A methionine, with its long, flexible, oily side chain, juts from a helix of our target, a transcriptional regulator from Gammaproteobacteria. The binder is a nanobody, and we follow it through a ranked series of variants. Each is made from the best design so far, the template, and judged against it. All structures and binding effects here are computed, not measured.

The target: MKARIGIMSNALVQKYMLAIASGKYHREADEPKIWFVSINALGQILNPENIALLRLMTKHQPETISELAALSNRQLSNLSVTLQTLNGHGFVELIKTGRKVKPKALYTDFEIIVDSAFEARINAA

The starting nanobody: AVQLQASGGGFVQPGGSLRLSCAASGFTFSNYIMGWFRQAPGKEREFVSAIMQLGPNTYYADSVKGRFTISRDNSKNTVYLQMNSLRAEDTATYYCAAFNRLGNRPSEPEAYWGQGTQVTVSS

Predicted structure:
Amino acid sequence: MKARIGIMSNALVQKYMLAIASGKYHREADEPKIWFVSINALGQILNPENIALLRLMTKHQPETISELAALSNRQLSNLSVTLQTLNGHGFVELIKTGRKVKPKALYTDFEIIVDSAFEARINAA
Amino acid sequence: AVQLQASGGGFVQPGGSLRLSCAASGFTFSNYIMGWFRQAPGKEREFVSAIMQLGPNTYYADSVKGRFTISRDNSKNTVYLQMNSLRAEDTATYYCAAFNRLGNRPSEPEAYWGQGTQVTVSS
């Protein structure tokens, strides 16, 4: 599955939220669902190690975080922090079944969108 | 039914502090972006702050950056706004809102709104 990731500055986020809330802007069906303030900020989260982790989760479909730790050769505590971070940004779902947590990658491929037409629509709103 | 209840407003002297709370029900809180907005009489509603579904991604209007802190507790379905170093220009009715990032659907509003809580900063 491919994620559409948008770059939207802090100032633009403010206008975007206000425009939606006031009814002056209606979200388009194909708008990115994941937003970062900059390409640098995105790169700190979606780095090569984390992309490899997402793909490893899709390939092997581990049932638990412990199983993923073994597959990725990562310490469990560090992996858990990474998964919480990825979950918070919308890249990973953490599925609780009883006492176990299954990490599920939501995306393995990424499209980064910097869209001046979108920015213009928000600024005009 | 969706409900957002804002509280914690009041009268405060310039330089003072207040903490606003917004308790939510009727939706899966962790799937929603939460925001604070304010409106003074005769003025347009303005953005104050927003926090993504799980934090730590937070956003602030320039006028409040460094003075206000938004946070959320998903176990209590509550978003907070800690307001420090309050000024007369912060006087307004403050509203919380919830935004569904799954896109616009015909049967769902783009945002849910709470009732406001009044903040008055006066000497």
């Amino acid at each position: 599955m491919k994620a559409r990731i948008g770059i939207m500055s802090n100032a633009l986020v403010q206008k975007y939220m206000l425009a939606i809330a006031s009814g002056k802007y209606h979200r388009e069906a194909d708008e990115p669902k994941i937003w970062f303030v900059s390409i640098n900020a995105l790169g700190q989260i979606l780095n090569p190690e984390n992309i490899a982790l997402l793909r490893l989760m899709t390939k092997h479909q581990p049932e638990t975080i412990s199983e993923l730790a073994a597959l990725s050769n990562r310490q469990l505590s560090n992996l858990s922090v990474t998964l919480q971070t990825l979950n918070g940004h919308g890249f990973v779902e953490l599925i609780k079944t009883g006492r176990k947590v299954k990490p599920k990658a939501l995306y393995t491929d990424f499209e980064i969108i910097v869209d001046s037409a979108f920015e213009a629509r928000i600024n005009a709103a | 039914a969706v409900q957002l209840q804002a509280s914690g407003g009041g009268f405060v002297q310039p330089g003072g502090s207040l903490r606003l709370s917004c308790a939510a029900s009727g939706f899966t809180f962790s799937n929603y972006i939460m925001g604070w907005f304010r409106q003074a009489p005769g003025k347009e509603r303005e953005f104050v702050s927003a926090i993504m579904q799980l934090g730590p991604n937070t956003y602030y209007a320039d006028s409040v950056k460094g003075r206000f802190t938004i946070s959320r507790d998903n176990s209590k379905n509550t978003v907070y706004l800690q307001m420090n170093s309050l000024r007369a220009e912060d006087t307004a009715t403050y509203y919380c809102a919830a935004f569904n990032r799954l896109g616009n659907r015909p049967s769902e509003p783009e945002a849910y709104w709470g009732q406001g809580t009044q903040v008055t900063v006066s000497s």

Residues are numbered sequentially along each chain, not by an antibody scheme. The starting nanobody is the first template, and it cannot be placed on the target with confidence.

What does N100W/R101W do to binding? Prediction: Nothing. The nanobody's Asn100 and Arg101, polar neighbours in its CDR3 loop, both become tryptophan. Large rings offer plenty of surface to bury, but this variant has no reliable placement either, and the template stays.

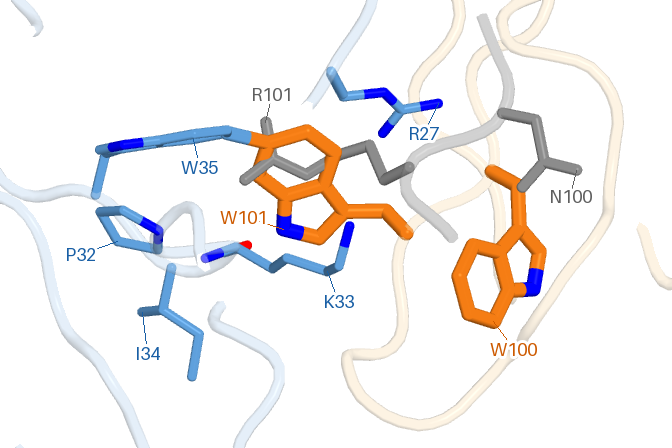
N100W/R101W near target Arg27, Lys33 and Trp35, with old side chains in gray, new ones in orange and target residues in blue. In every panel, a dashed line is a polar contact in that particular model; the text goes by what most predictions agree on, which may be fewer bonds.

True or false: compared with the template, F99N changes binding very little. Prediction: False; binding is expected to deteriorate. A small polar amide replaces an aromatic ring in CDR3. Losing hydrophobic surface may be the cost, though there are no trustworthy contacts to check. The change is dropped.

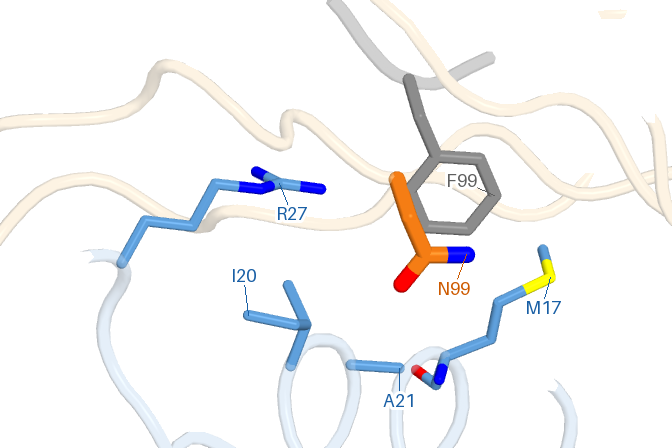
F99N with target Met17, Ile20, Ala21 and Arg27.

Could R101L weaken the interaction with the target? Prediction: Unlikely; it should stay similar. Trading a positive charge in CDR3 for a hydrophobic leucine leaves the nanobody's position as uncertain as before, so the template keeps Arg101.

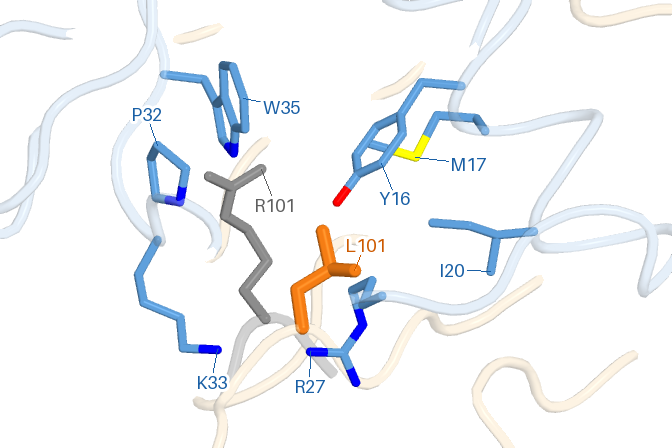
R101L among target residues including Arg27, Pro32, Lys33 and Trp35.

Is P56L/F99I best classed as affinity-enhancing, affinity-reducing or neutral? Prediction: Affinity-enhancing, by a wide computed margin. The modelled complex now has a well-defined arrangement. In CDR2, Leu56 rests on target Gly88, where the lack of a side chain lets a partner come close to the helix. In CDR3, Ile99 lies against target Met17 and Ala21, a nonpolar patch that plausibly suits a branched hydrocarbon. The changes arrive together, so neither can claim the credit alone. Both enter the template.

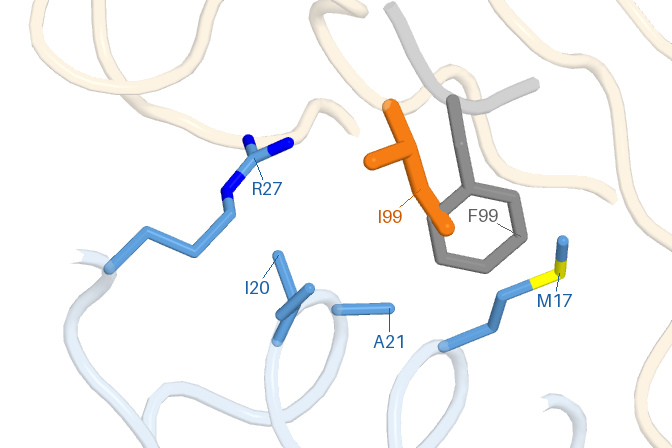
F99I beside target Met17, Ile20, Ala21 and Arg27.

Might L102W be expected to bind the target more poorly? Prediction: Yes, poorer binding is expected. Leu102 in CDR3 only grazes target Lys33, and the much larger tryptophan does no more. The contacts do not explain the decline, and the template is unchanged.

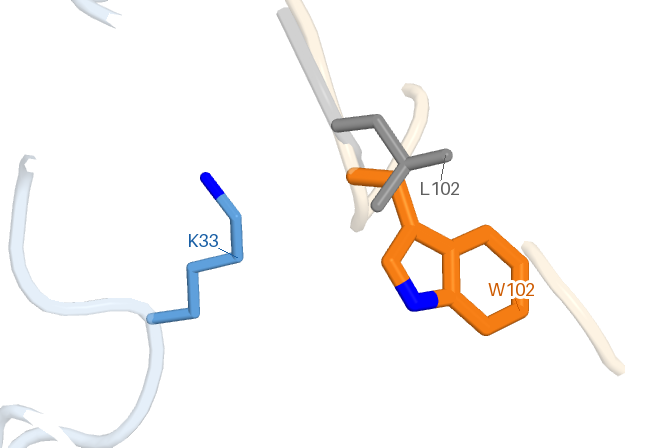
L102W next to target Lys33.

Which word describes the effect of I99K on binding? Prediction: Decline, and a steep one. The nanobody's Ile99 sits against target Met17 and Ala21, whereas the lysine variant has no dependable fit. A charged group gives up favorable contact with water when buried, and these nonpolar residues probably offer nothing in return. Ile99 stays.

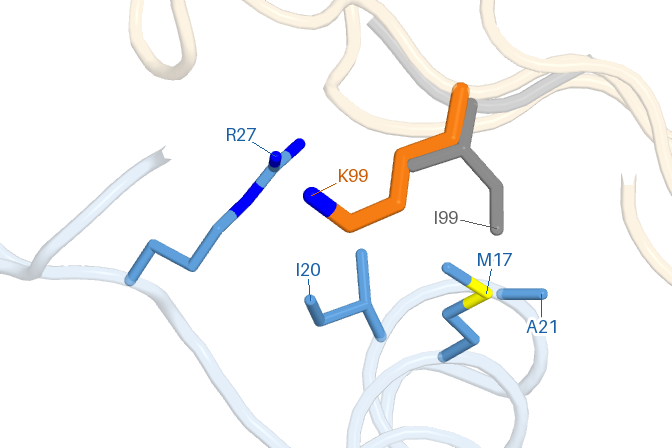
I99K, laid onto the template's pose, with target Met17, Ile20, Ala21 and Arg27.

True or false: A50W makes little difference to binding. Prediction: False; modelled binding deteriorates sharply. Ala50 in CDR2 already reaches target Met17 with just a methyl group. With tryptophan there, the nanobody can no longer be placed confidently, which suggests that the space is too tight for a double ring. The change is discarded.

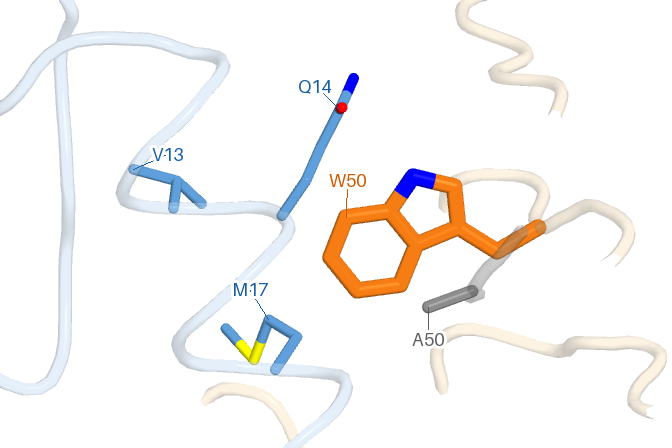
A50W with target Val13, Gln14 and Met17.

Could I99D weaken the interaction? Prediction: Yes, it likely weakens it greatly. Aspartate brings a negative charge to the nanobody position facing target Met17 and Ala21, and the arrangement again becomes uncertain. Since both signs of charge fare badly, the likely problem is charge itself on a hydrophobic patch. The template keeps its isoleucine.

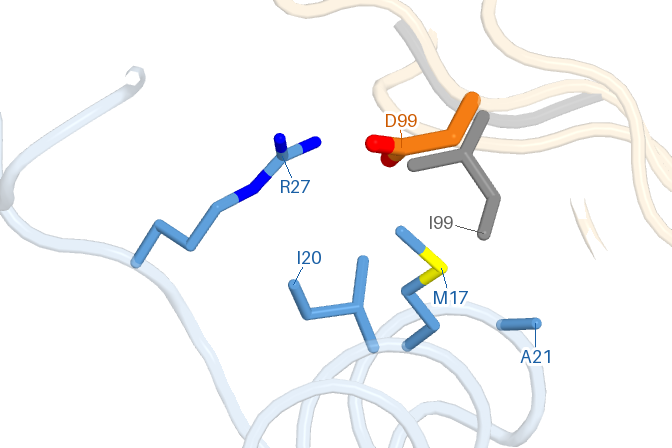
I99D, laid onto the template's pose, with target Met17, Ile20, Ala21 and Arg27.

Does L102A count as affinity-enhancing, affinity-reducing or neutral? Prediction: Affinity-reducing. Like the leucine it replaces, this CDR3 alanine only brushes target Lys33, so the contacts give no clear reason for the computed loss. The shorter side chain is not carried forward.

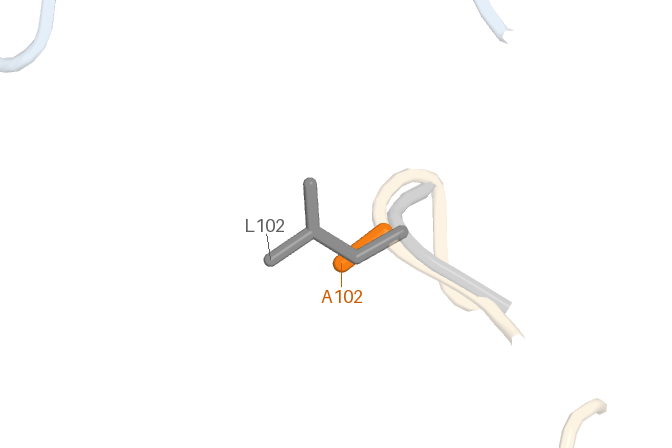
L102A, with the template laid onto the new pose and no target residue near enough to draw.

Might A111V bind more poorly than the template? Prediction: Yes, much poorer binding is expected. Ala111 in CDR3 touches target Ala21, and valine reaches target Ile20 as well. Elsewhere, however, the nanobody's Met52 comes away from target Trp35, and its Ile99 from target Ala21. The extra bulk seems to shift the fit, buying a local contact at the expense of others. Alanine stays.

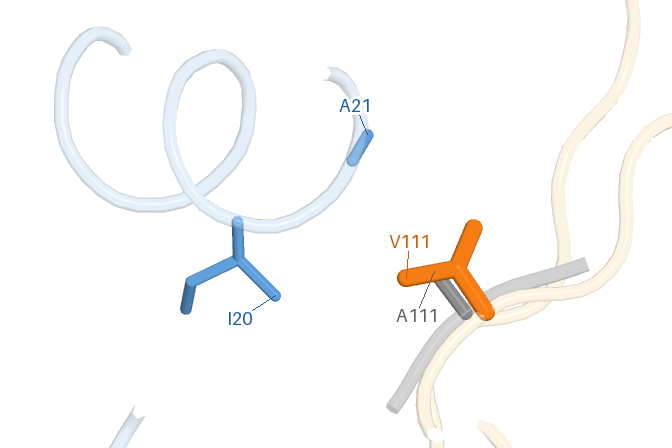
A111V beside target Ile20 and Ala21.

What is the binding consequence of N57I? Prediction: Improvement. Asn57 in CDR2 merely skims target Gly88 and His89, while isoleucine settles against His89. A histidine ring has flat faces that can support a hydrocarbon side chain, which may explain the gain. Over in CDR3, Glu110 also gains packing against target His26 and a hydrogen bond from its own backbone to target Arg27. This variant becomes the template.

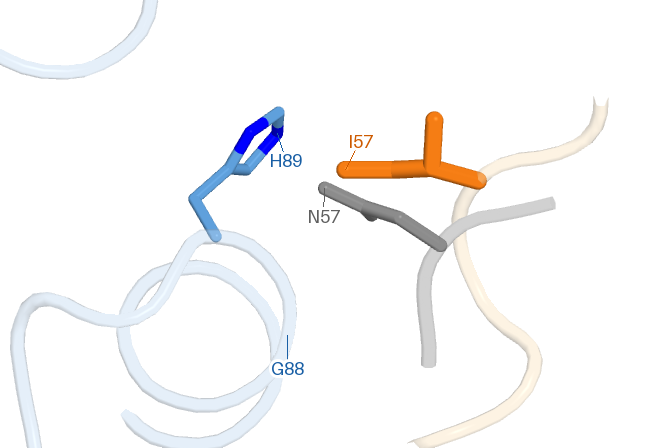
N57I with target Gly88 and His89.

True or false: I57H/E110F leaves binding much as it is. Prediction: False; binding should fall off severely. In the template, Ile57 leans on target His89, while Glu110 packs against target His26, hydrogen-bonds with it and with Arg27, and forms a salt bridge to that arginine. The variant has no reliable placement. Histidine is more polar than isoleucine, and phenylalanine cannot form a salt bridge, so either change could be responsible. Neither is kept.

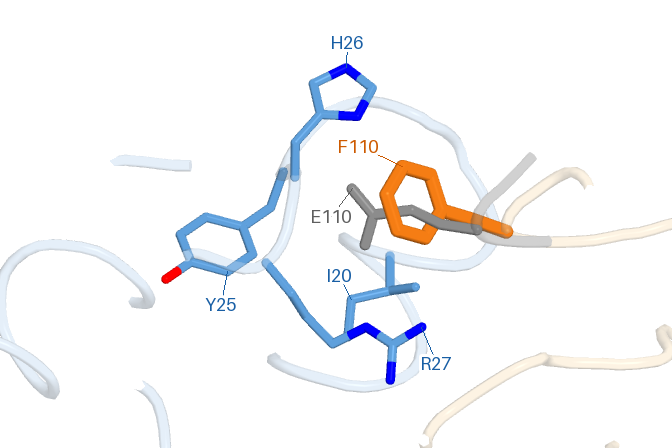
E110F with target Ile20, Tyr25, His26 and Arg27.

Could Y59L/I99F loosen the nanobody's hold on the target? Prediction: Yes, it likely loosens it a great deal. Tyr59 in CDR2 lies along target Asn10, Val13 and Met17, and Ile99 in CDR3 covers Met17 and Ala21 of the same helix. After the swap, no convincing complex emerges. Leucine may lack the tyrosine's reach, and phenylalanine may crowd the helix, but this variant cannot separate the two effects. The template stands.

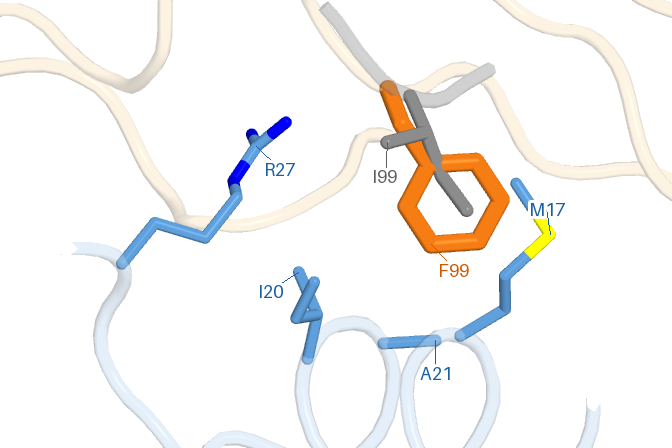
I99F near target Met17, Ile20, Ala21 and Arg27.

On the current template, is L102W affinity-enhancing, affinity-reducing or neutral? Prediction: Affinity-enhancing. Where leucine hardly reaches target Lys33, the CDR3 tryptophan now lies against it, and an aromatic ring is a good partner for lysine's long side chain. The nanobody's Arg101 gains a hydrogen bond to the backbone of Lys33, and its Ile99 and Glu110 both meet target Ile20.

The same change lowers predicted binding on the earlier template, which differs only in having Asn57. Ile57 may therefore seat the nanobody so that the tryptophan can reach its partner. Trp102 joins the template.

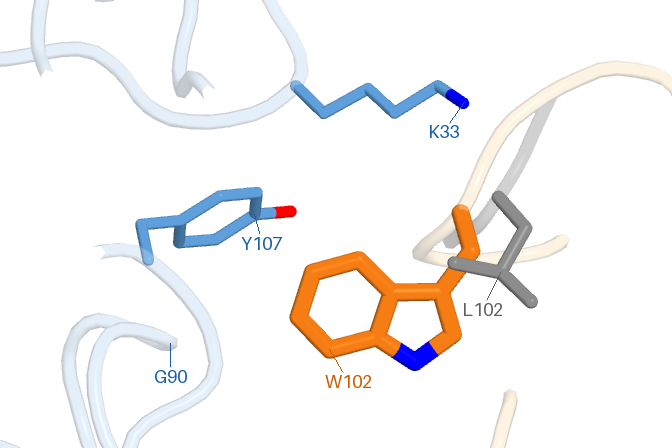
L102W with target Lys33, Gly90 and Tyr107.

Should we expect I57S to bind more poorly? Prediction: Yes, far poorer binding is expected. Small, polar serine makes only glancing contact with target His89, where isoleucine packs. The effects spread: the nanobody's Phe37 leaves target Met17, its Ile99 leaves target Ile20, and its Arg101 loses the hydrogen bond to target Lys33. A regained contact between its Ala111 and target Ala21 does not compensate. This fits the idea that Ile57 helps position the wider interface, and it stays.

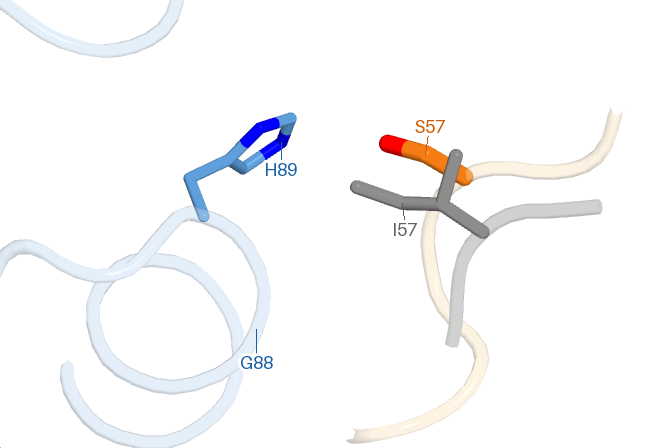
I57S beside target Gly88 and His89.

What verdict sums up the effect of E110L on binding? Prediction: Decline, and a large one. Leucine at this CDR3 position still touches target Ile20, but gives up glutamate's hydrogen bond to target His26, along with its packing, hydrogen bonding and salt bridge with Arg27. The nanobody's Ile33 and Met52 also part from target Trp35, although its Ala111 gains contact with target Ala21. This target loop appears to need a charged, hydrogen-bonding partner, and the template keeps Glu110.

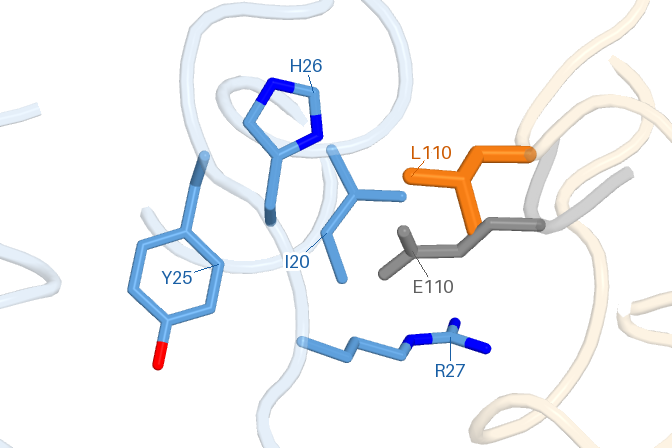
E110L with target Ile20, Tyr25, His26 and Arg27.

The best design overall carries P56L/N57I/F99I/L102W. It has a confidently modelled interface and is predicted to bind far better than the start.

Its sequence: AVQLQASGGGFVQPGGSLRLSCAASGFTFSNYIMGWFRQAPGKEREFVSAIMQLGLITYYADSVKGRFTISRDNSKNTVYLQMNSLRAEDTATYYCAAINRWGNRPSEPEAYWGQGTQVTVSS

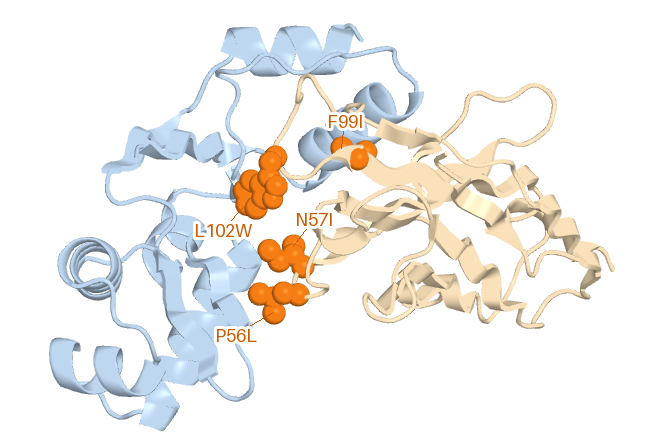
The whole final complex, with the target in pale blue, the nanobody in pale orange and the side chains that differ from the start as orange spheres.

What does this target want from a binder? The predictions favor a snug, uncharged cover over the helix bearing target Met17, Ile20 and Ala21. The nanobody supplies it with Ile99, Ile33, a small Ala50 and an aromatic Tyr59, backed by framework Phe37, Phe47 and Trp113. Nearby, target Trp35 packs with the nanobody's Ile33 and Met52 and hydrogen-bonds with its Tyr59.

Around that core, they favor aliphatic side chains at nanobody positions 56 and 57, facing target Gly88 and His89, with the clearer evidence for Ile57. They also favor glutamate at 110 to meet target His26 and Arg27, and tryptophan at 102 against target Lys33, provided Ile57 is in place.

The choices to avoid in the nanobody, on the same computed evidence, are a charged or polar residue at 99, extra bulk at 50 or 111, a small polar residue at 57 and a hydrophobic replacement for the glutamate at 110.